Interviewer: A binder has to displace water from a largely helical patch of protein and offer each buried group something in return. Which side chains can do that on this carrier domain-containing protein from Streptomyces?

The target sequence is: MDTATARENRTEARTENEKPPGKEYIVGRFDLSALTALLHEAAGGGNELGEDDLDTLFLDLGYDSLALLQVTGVIERDYDVTLEEEAVDEAETPRQFLDLVNGALAGRAAV

The starting minibinder, 88 residues long, is: SPRRAYDAYLEAFKRAGRERLAAGEDMDGWLAAARRILAELERTGRLSGAALRRIIAREVPPEQFDDALRFNLRLFASNPVLRRVYRP

Predicted structure:
Amino acid sequence: MDTATARENRTEARTENEKPPGKEYIVGRFDLSALTALLHEAAGGGNELGEDDLDTLFLDLGYDSLALLQVTGVIERDYDVTLEEEAVDEAETPRQFLDLVNGALAGRAAV
Amino acid sequence: SPRRAYDAYLEAFKRAGRERLAAGEDMDGWLAAARRILAELERTGRLSGAALRRIIAREVPPEQFDDALRFNLRLFASNPVLRRVYRP
């Protein structure tokens, strides 16, 4: 059946040699569009987020800490990563949150 | 104060709920209940045991009621602010 891939996300040690297209947990996998979709699910709706919103506080965008808690849980489960609680609390804007998540994904994939 | 009660519940819920969500527990009803609890705390600065049970019964599936109630009772016992705002 499937190899050990299911038990662990495969990691590529080659800096460029495993830059294959289509890795679901790596580059471009968690962008503003993906974050917006999760926020809409958590809050039951909301405005579309554009690049002009990247530095706006989540609270000013209408998303409270419960929405972010739910989004964080979905990310940790679906992407098989752990986000440090204090770092999540300090990520008050979409940019900060995206940087946090993508940093964690890169750390897992950068083998 | 209502704001202090709101903030204390929100922080307690986040801390206790995060591990459950990461473990894949279905907490949709619990999050909906938490939003109603927060709204009540914001309005009045307090929450009765009857109000807590009504909110949980409304938002949480019946099979999860006892666990969700116990979860919330632990939150209200978890710090001095919440102990004062919860009225059994």
């Amino acid at each position: 059946m499937d190899t050990a891939t299911a038990r662990e996300n495969r990691t590529e040690a080659r800096t460029e040699n495993e830059k294959p297209p289509g890795k679901e947990y790596i580059v471009g996998r968690f962008d503003l569009s993906a974050l917006t979709a999760l926020l809409h699910e958590a809050a039951g709706g909301g405005n579309e987020l554009g690049e002009d919103d990247l530095d706006t506080l989540f609270l000013d965008l209408g998303y409270d800490s419960l929405a972010l808690l739910q989004v964080t849980g979905v990310i940790e489960r679906d992407y098989d990563v752990t986000l440090e609680e204090e770092a999540v609390d300090e990520a008050e804007t979409p940019r900060q949150f995206l940087d946090l998540v993508n940093g964690a994904l890169a750390g897992r994939a950068a083998v | 104060s209502p704001r202090r009660a709101y903030d204390a519940y929100l922080e307690a819920f986040k801390r206790a709920g995060r591990e459950r969500l990461a473990a894949g527990e279905d907490m949709d009803g619990w999050l909906a209940a938490a939003r109603r609890i927060l709204a009540e705390l914001e309005r009045t600065g307090r929450l009765s045991g009857a109000a807590l049970r009504r909110i949980i019964a409304r938002e949480v599936p019946p099979e999860q009621f006892d666990d969700a109630l116990r979860f919330n009772l632990r939150l209200f016992a978890s710090n001095p602010v919440l102990r004062r705002v919860y009225r059994p």

Designer: All the structures and outcomes I describe are computed, and none is confirmed by experiment. Each design is made from the best so far, the incumbent, and compared with it. The starting binder has no reliable placement on the target.

Interviewer: What does R35V/L38G do in the binder's second helix?

Designer: Predicted affinity falls. Glycine may destabilize the helix, but neither version docks convincingly, so contacts cannot explain the result.

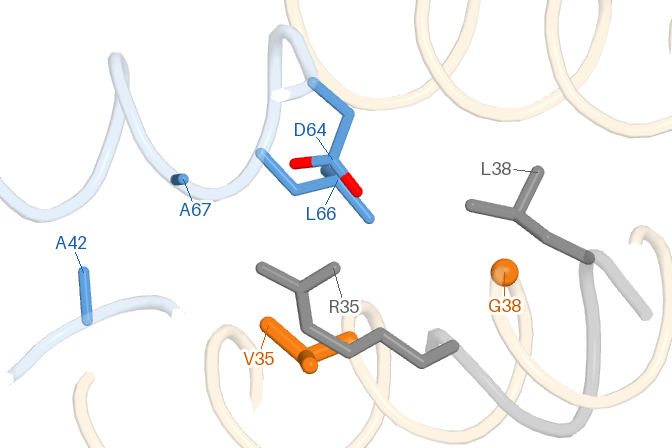
R35V/L38G near target D64, L66 and A67, with old side chains gray, new ones orange and target residues blue. Here and below, any dashes link polar atoms that lie close in one sampled model; the text counts only contacts that most of the models share.

Interviewer: And L10T/L31V, in the first and second helices?

Designer: The calculation disfavors it. Both leucines become smaller, beta-branched residues, which generally suit helices less well. Placement stays uncertain.

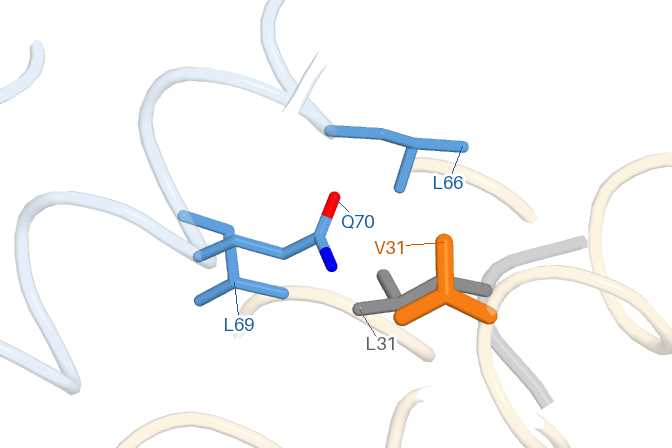
L31V beside target L66, L69 and Q70.

Interviewer: What about A34Y alone, in the second helix?

Designer: It is predicted to weaken binding. The added aromatic ring finds no dependable partner.

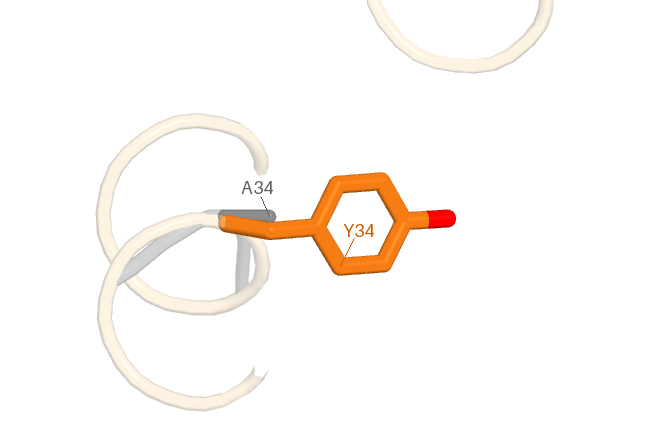
A34Y, with the old binder overlaid on the new pose and no target residue close enough to draw.

Interviewer: How does Y9F/M27K/A50E fare?

Designer: It is disfavored by the calculation. The first helix loses a hydroxyl, while a loop and the third helix gain charges, with no trustworthy interface to interpret.

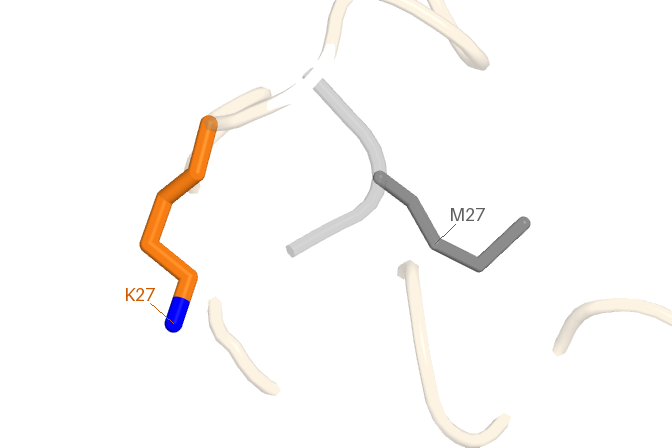
M27K, with the old binder overlaid on the new pose.

Interviewer: And the neighboring pair A34E/R35N?

Designer: Predicted affinity drops. The second helix becomes more negative, and the binder remains unsettled.

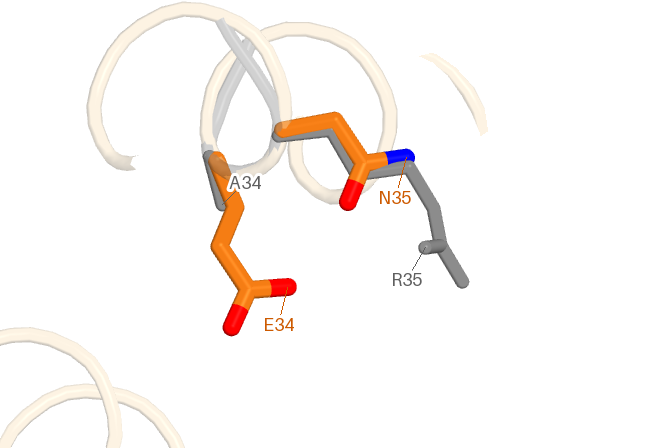
A34E/R35N, with the old binder superimposed on the new pose.

Interviewer: What if R35E reverses that charge by itself?

Designer: Binding is predicted to weaken. Arginine is preferred to glutamate here, though the uncertain geometry hides why.

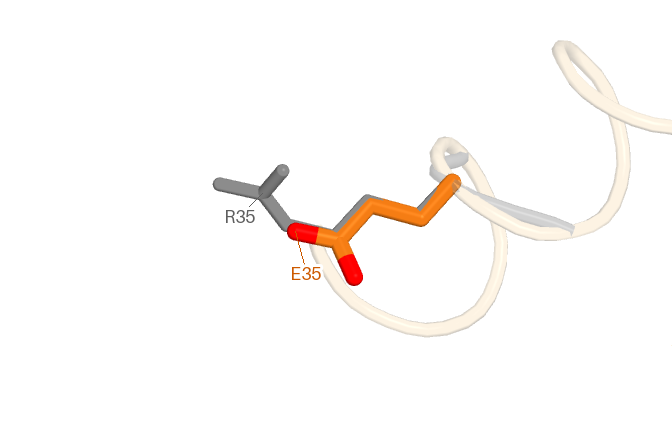
R35E, with the old binder aligned to the new pose.

Interviewer: What comes of L31Y/R35M?

Designer: The calculation disfavors the pair. An aromatic ring and a flexible nonpolar chain on the second helix yield no clear docking arrangement.

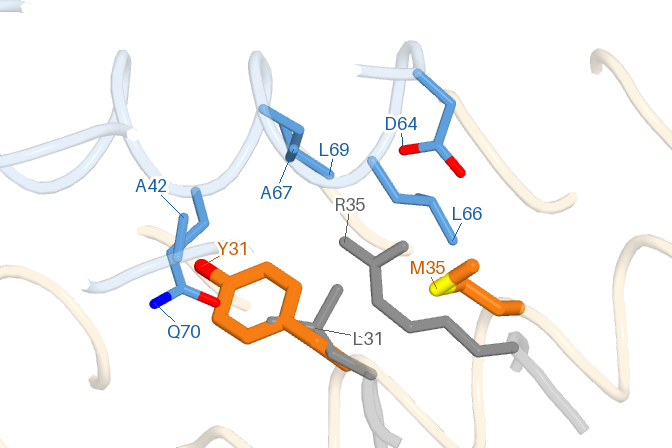
L31Y/R35M near target D64, L66, L69 and Q70.

Interviewer: And K14R/G29P/P62E, in the first, second and fourth helices?

Designer: Predicted affinity falls. Position 14 stays positive while one helix gains a proline and another loses one, but no reliable contacts separate these effects.

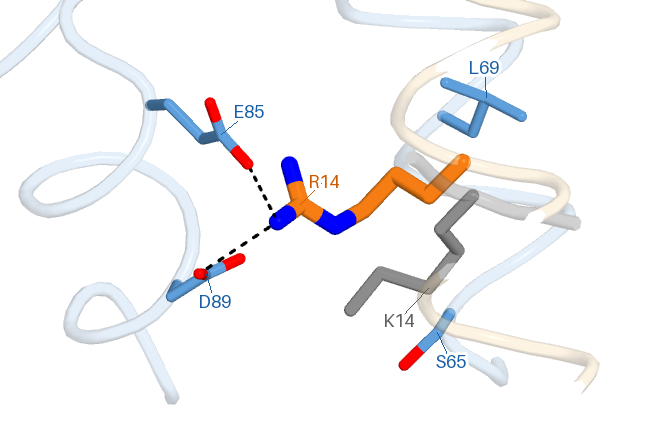
K14R near target S65, L69, E85 and D89.

Interviewer: How about K14M/R15K in the first helix?

Designer: It is predicted to weaken binding. One positive charge goes and its neighbor becomes lysine, with placement still unresolved. The starting sequence remains the incumbent.

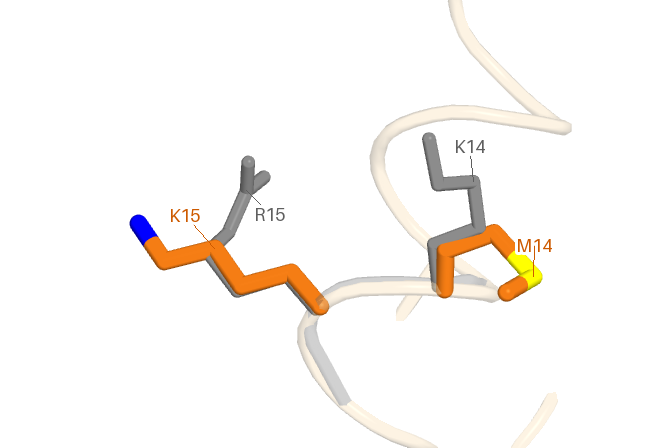
K14M/R15K, with the old binder overlaid on the new pose.

Interviewer: And R18I/L21I, farther along that helix?

Designer: Predicted affinity rises sharply, and this becomes the incumbent. The binder now has a defined position. Its I18 rests against target L69, T72 and E76, while its I21 meets target L69, Q70 and G73. Glycine has no side chain, so target G73 plausibly leaves a hollow that isoleucine fits. The substitutions arrive together, so neither earns the credit alone.

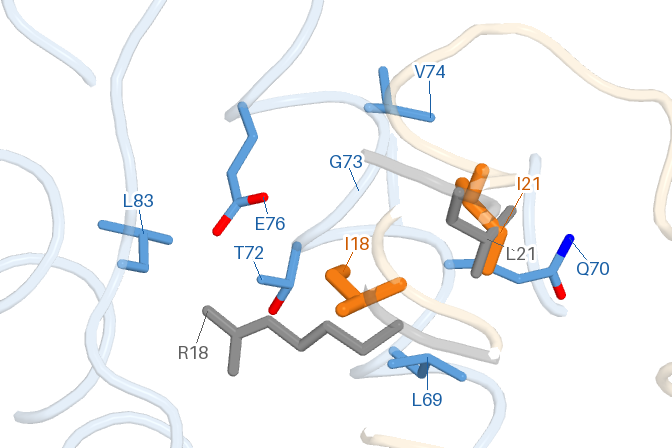
R18I/L21I against target L69, Q70, T72, G73 and E76.

Interviewer: What does K14R/I18L/L31I do?

Designer: Predicted affinity is essentially unchanged, and the incumbent stays. Like lysine, binder R14 touches target L69 and forms a salt bridge, a pairing of opposite charges, with target D89. Binder L18 keeps the isoleucine's partners, and position 31 still lies against target L66 and Q70. Although binder L10 loses contact with target S65, these similar side chains appear to do the same jobs.

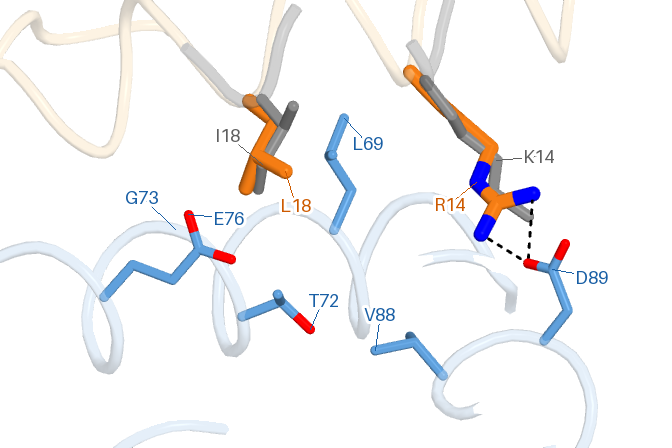
K14R/I18L near target L69, T72, E76 and D89.

Interviewer: And F13I/I21N/L31S?

Designer: The calculation strongly disfavors it, and the defined placement disappears. In the incumbent, F13 on the first helix covers target L66 and L69, forming a nonpolar face with binder I21 and L31. Removing the ring and making the other two polar probably disrupts that face.

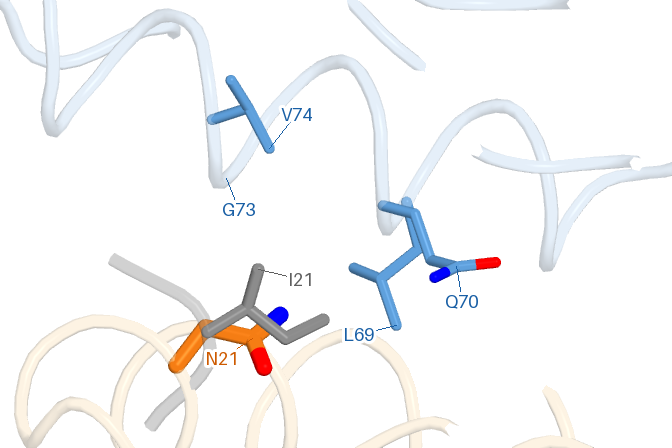
I21N, overlaid on the earlier pose, near target L69, Q70, G73 and V74.

Interviewer: What about F13L/I21M?

Designer: Predicted affinity falls steeply, and docking again becomes unreliable. Both replacements are hydrophobic, so greasiness alone seems insufficient. The fit around target L66, L69 and G73 may depend on the flat ring, the branched isoleucine or both.

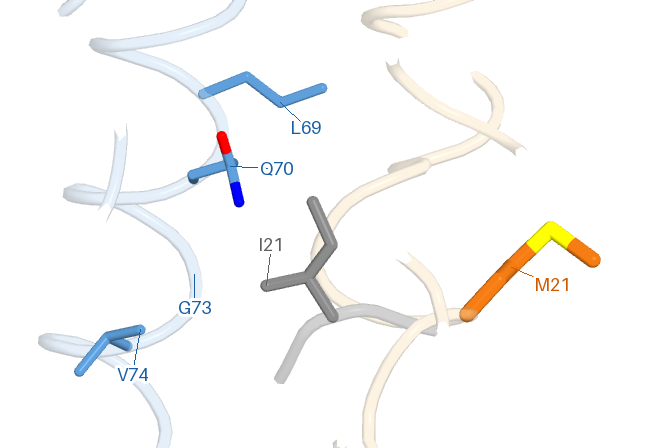
I21M, overlaid on the earlier pose, beside target L69, Q70, G73 and V74.

Interviewer: How does A22R fare in the first helix?

Designer: It is predicted to strengthen binding and is carried forward. Alanine only grazes target G73, E76 and R77, whereas arginine lies against E76 and forms a salt bridge with it. Binder I18 loses its contact with that glutamate, so the likely gain is giving an acidic group a charged partner in place of a nonpolar one.

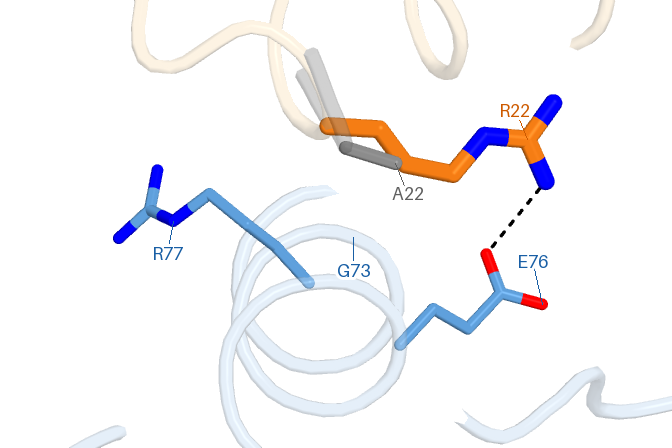
A22R beside target G73, E76 and R77.

Interviewer: And F13Y/L31I/R35N?

Designer: Binding is predicted to weaken greatly, with no dependable placement left. The incumbent's R35 pairs with target D64 and leans on target L66, and asparagine lacks its charge and reach. Tyrosine adds a hydroxyl to the ring that covers the target's leucines. L31I is tolerated in an earlier combination, so suspicion falls on the other two.

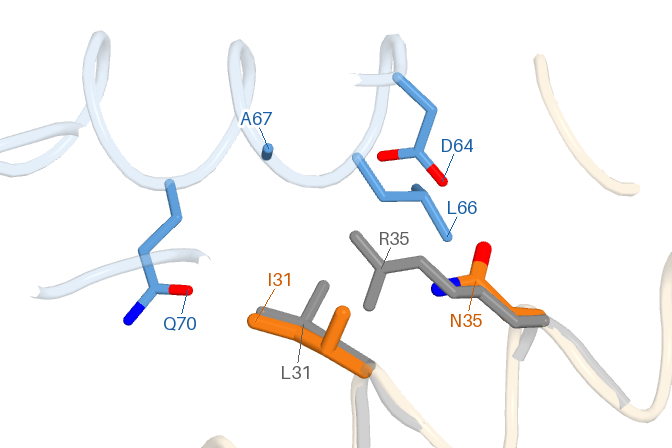
L31I/R35N, overlaid on the earlier pose, near target D64, L66, A67 and Q70.

Interviewer: What happens with E11R/I18K/R36E?

Designer: The calculation favors it, and all three enter the incumbent. On the first helix, E11 sits near target E85 and D89, so replacing it probably relieves repulsion, although arginine only brushes E85. Binder K18 gives up isoleucine's contacts with target T72 and G73 but keeps L69, adding a salt bridge to target E76 and a hydrogen bond to the backbone of target L83. Lysine's hydrocarbon stem and charged tip seem suited to this boundary between greasy and acidic surface. Position 36, on the second helix, makes no lasting target contact either way. The individual contributions remain unresolved.

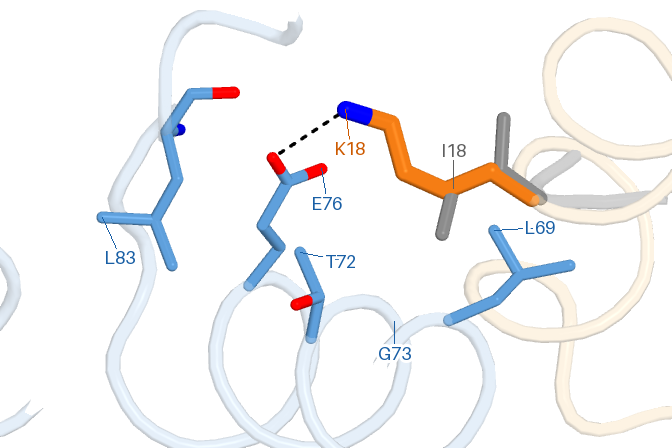
I18K among target L69, T72, G73, E76 and L83.

Interviewer: And I21T/R22K/D28T?

Designer: Predicted affinity drops a long way. Binder T21 still touches target Q70 and G73 but loses L69. On the second helix, T28 loses the hydrogen bond that aspartate makes to target Q70, while binder K22 preserves the bridge to target E76. Lost nonpolar packing at 21 is a plausible cause, though it is not isolated.

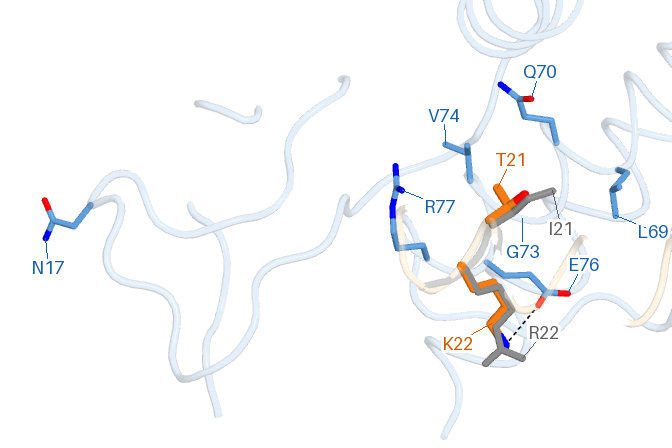
I21T/R22K near target L69, Q70, G73 and E76.

Interviewer: What about K18R/R22A?

Designer: It is heavily disfavored by the calculation. Binder R18 retains the bridge to target E76 and the backbone bond to target L83, while its packing shifts from target L69 and E76 to L69, T72 and E85. Alanine at 22 surrenders the other bridge to E76. Undoing a favorable substitution probably contributes, and the bulkier arginine at 18 may also cost something.

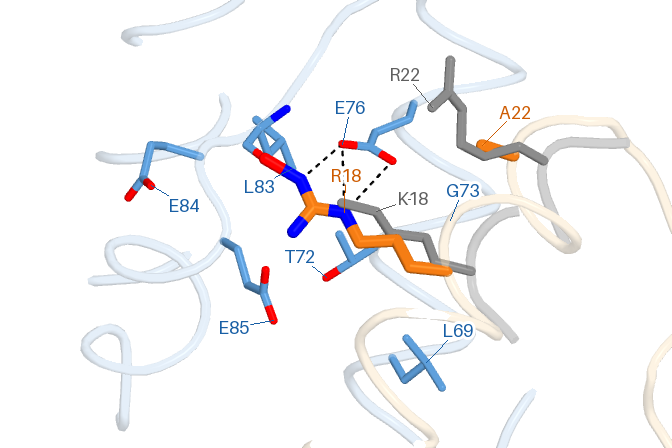
K18R/R22A near target L69, T72, E76, L83 and E85.

Interviewer: And R22K/D28G/L31A?

Designer: Predicted affinity holds about level, so the incumbent stays. Binder K22 keeps the bridge to target E76 and adds contact with target R77. Binder G28 loses the bond to target Q70, and A31 scarcely reaches target L66. New contacts may compensate: binder R11 pairs with target E85, binder K18 touches target G73, and the backbone of binder I21 hydrogen-bonds to target R77. Since lysine at 22 and loss of the aspartate are tolerated here, I21T looks more likely to explain the earlier drop.

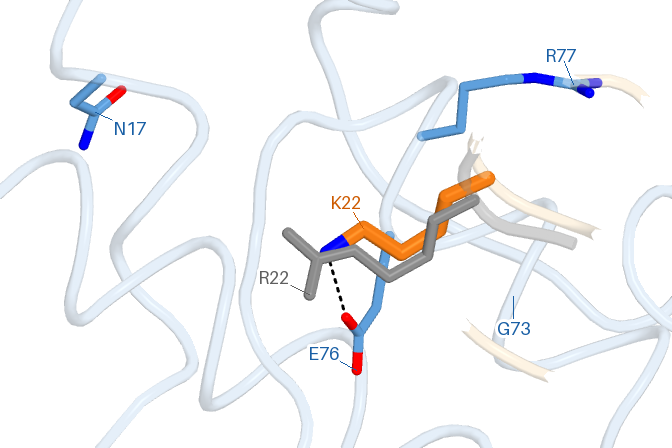
R22K near target N17, G73, E76 and R77.

Interviewer: Which design comes out best overall?

Designer: The one carrying E11R/R18K/L21I/A22R/R36E relative to the start. Its predicted binding is far stronger, and its interface is modelled with confidence.

Its sequence is: SPRRAYDAYLRAFKRAGKERIRAGEDMDGWLAAAREILAELERTGRLSGAALRRIIAREVPPEQFDDALRFNLRLFASNPVLRRVYRP

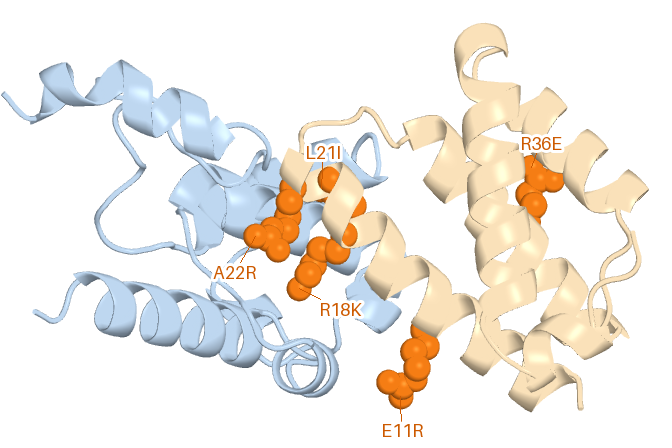
The whole final complex, with the target pale blue, the binder pale orange and side chains that differ from the start as orange spheres.

Interviewer: So what does this target want from a binder?

Designer: The predictions favor a closely fitted nonpolar center bordered by positive charge. Binder L10, F13 and L31 cover target L66, while F13 and I21 cover target L69, with I21 extending over target G73. Around them, long basic side chains meet the target's acids: binder K14 pairs with D89, R15 with E85, K18 and R22 with E76, and R35 with D64. Binder D28 hydrogen-bonds to target Q70, although it and L31 can be trimmed in at least one combination.

The calculations favor keeping phenylalanine at 13, isoleucine at 21, lysine at 18, a basic residue at 22 and arginine at 35. They argue against an acid at 11 or 35, alanine at 22, and polar or differently shaped residues at 13 and 21, with the caution that most of this evidence comes from substitutions made together.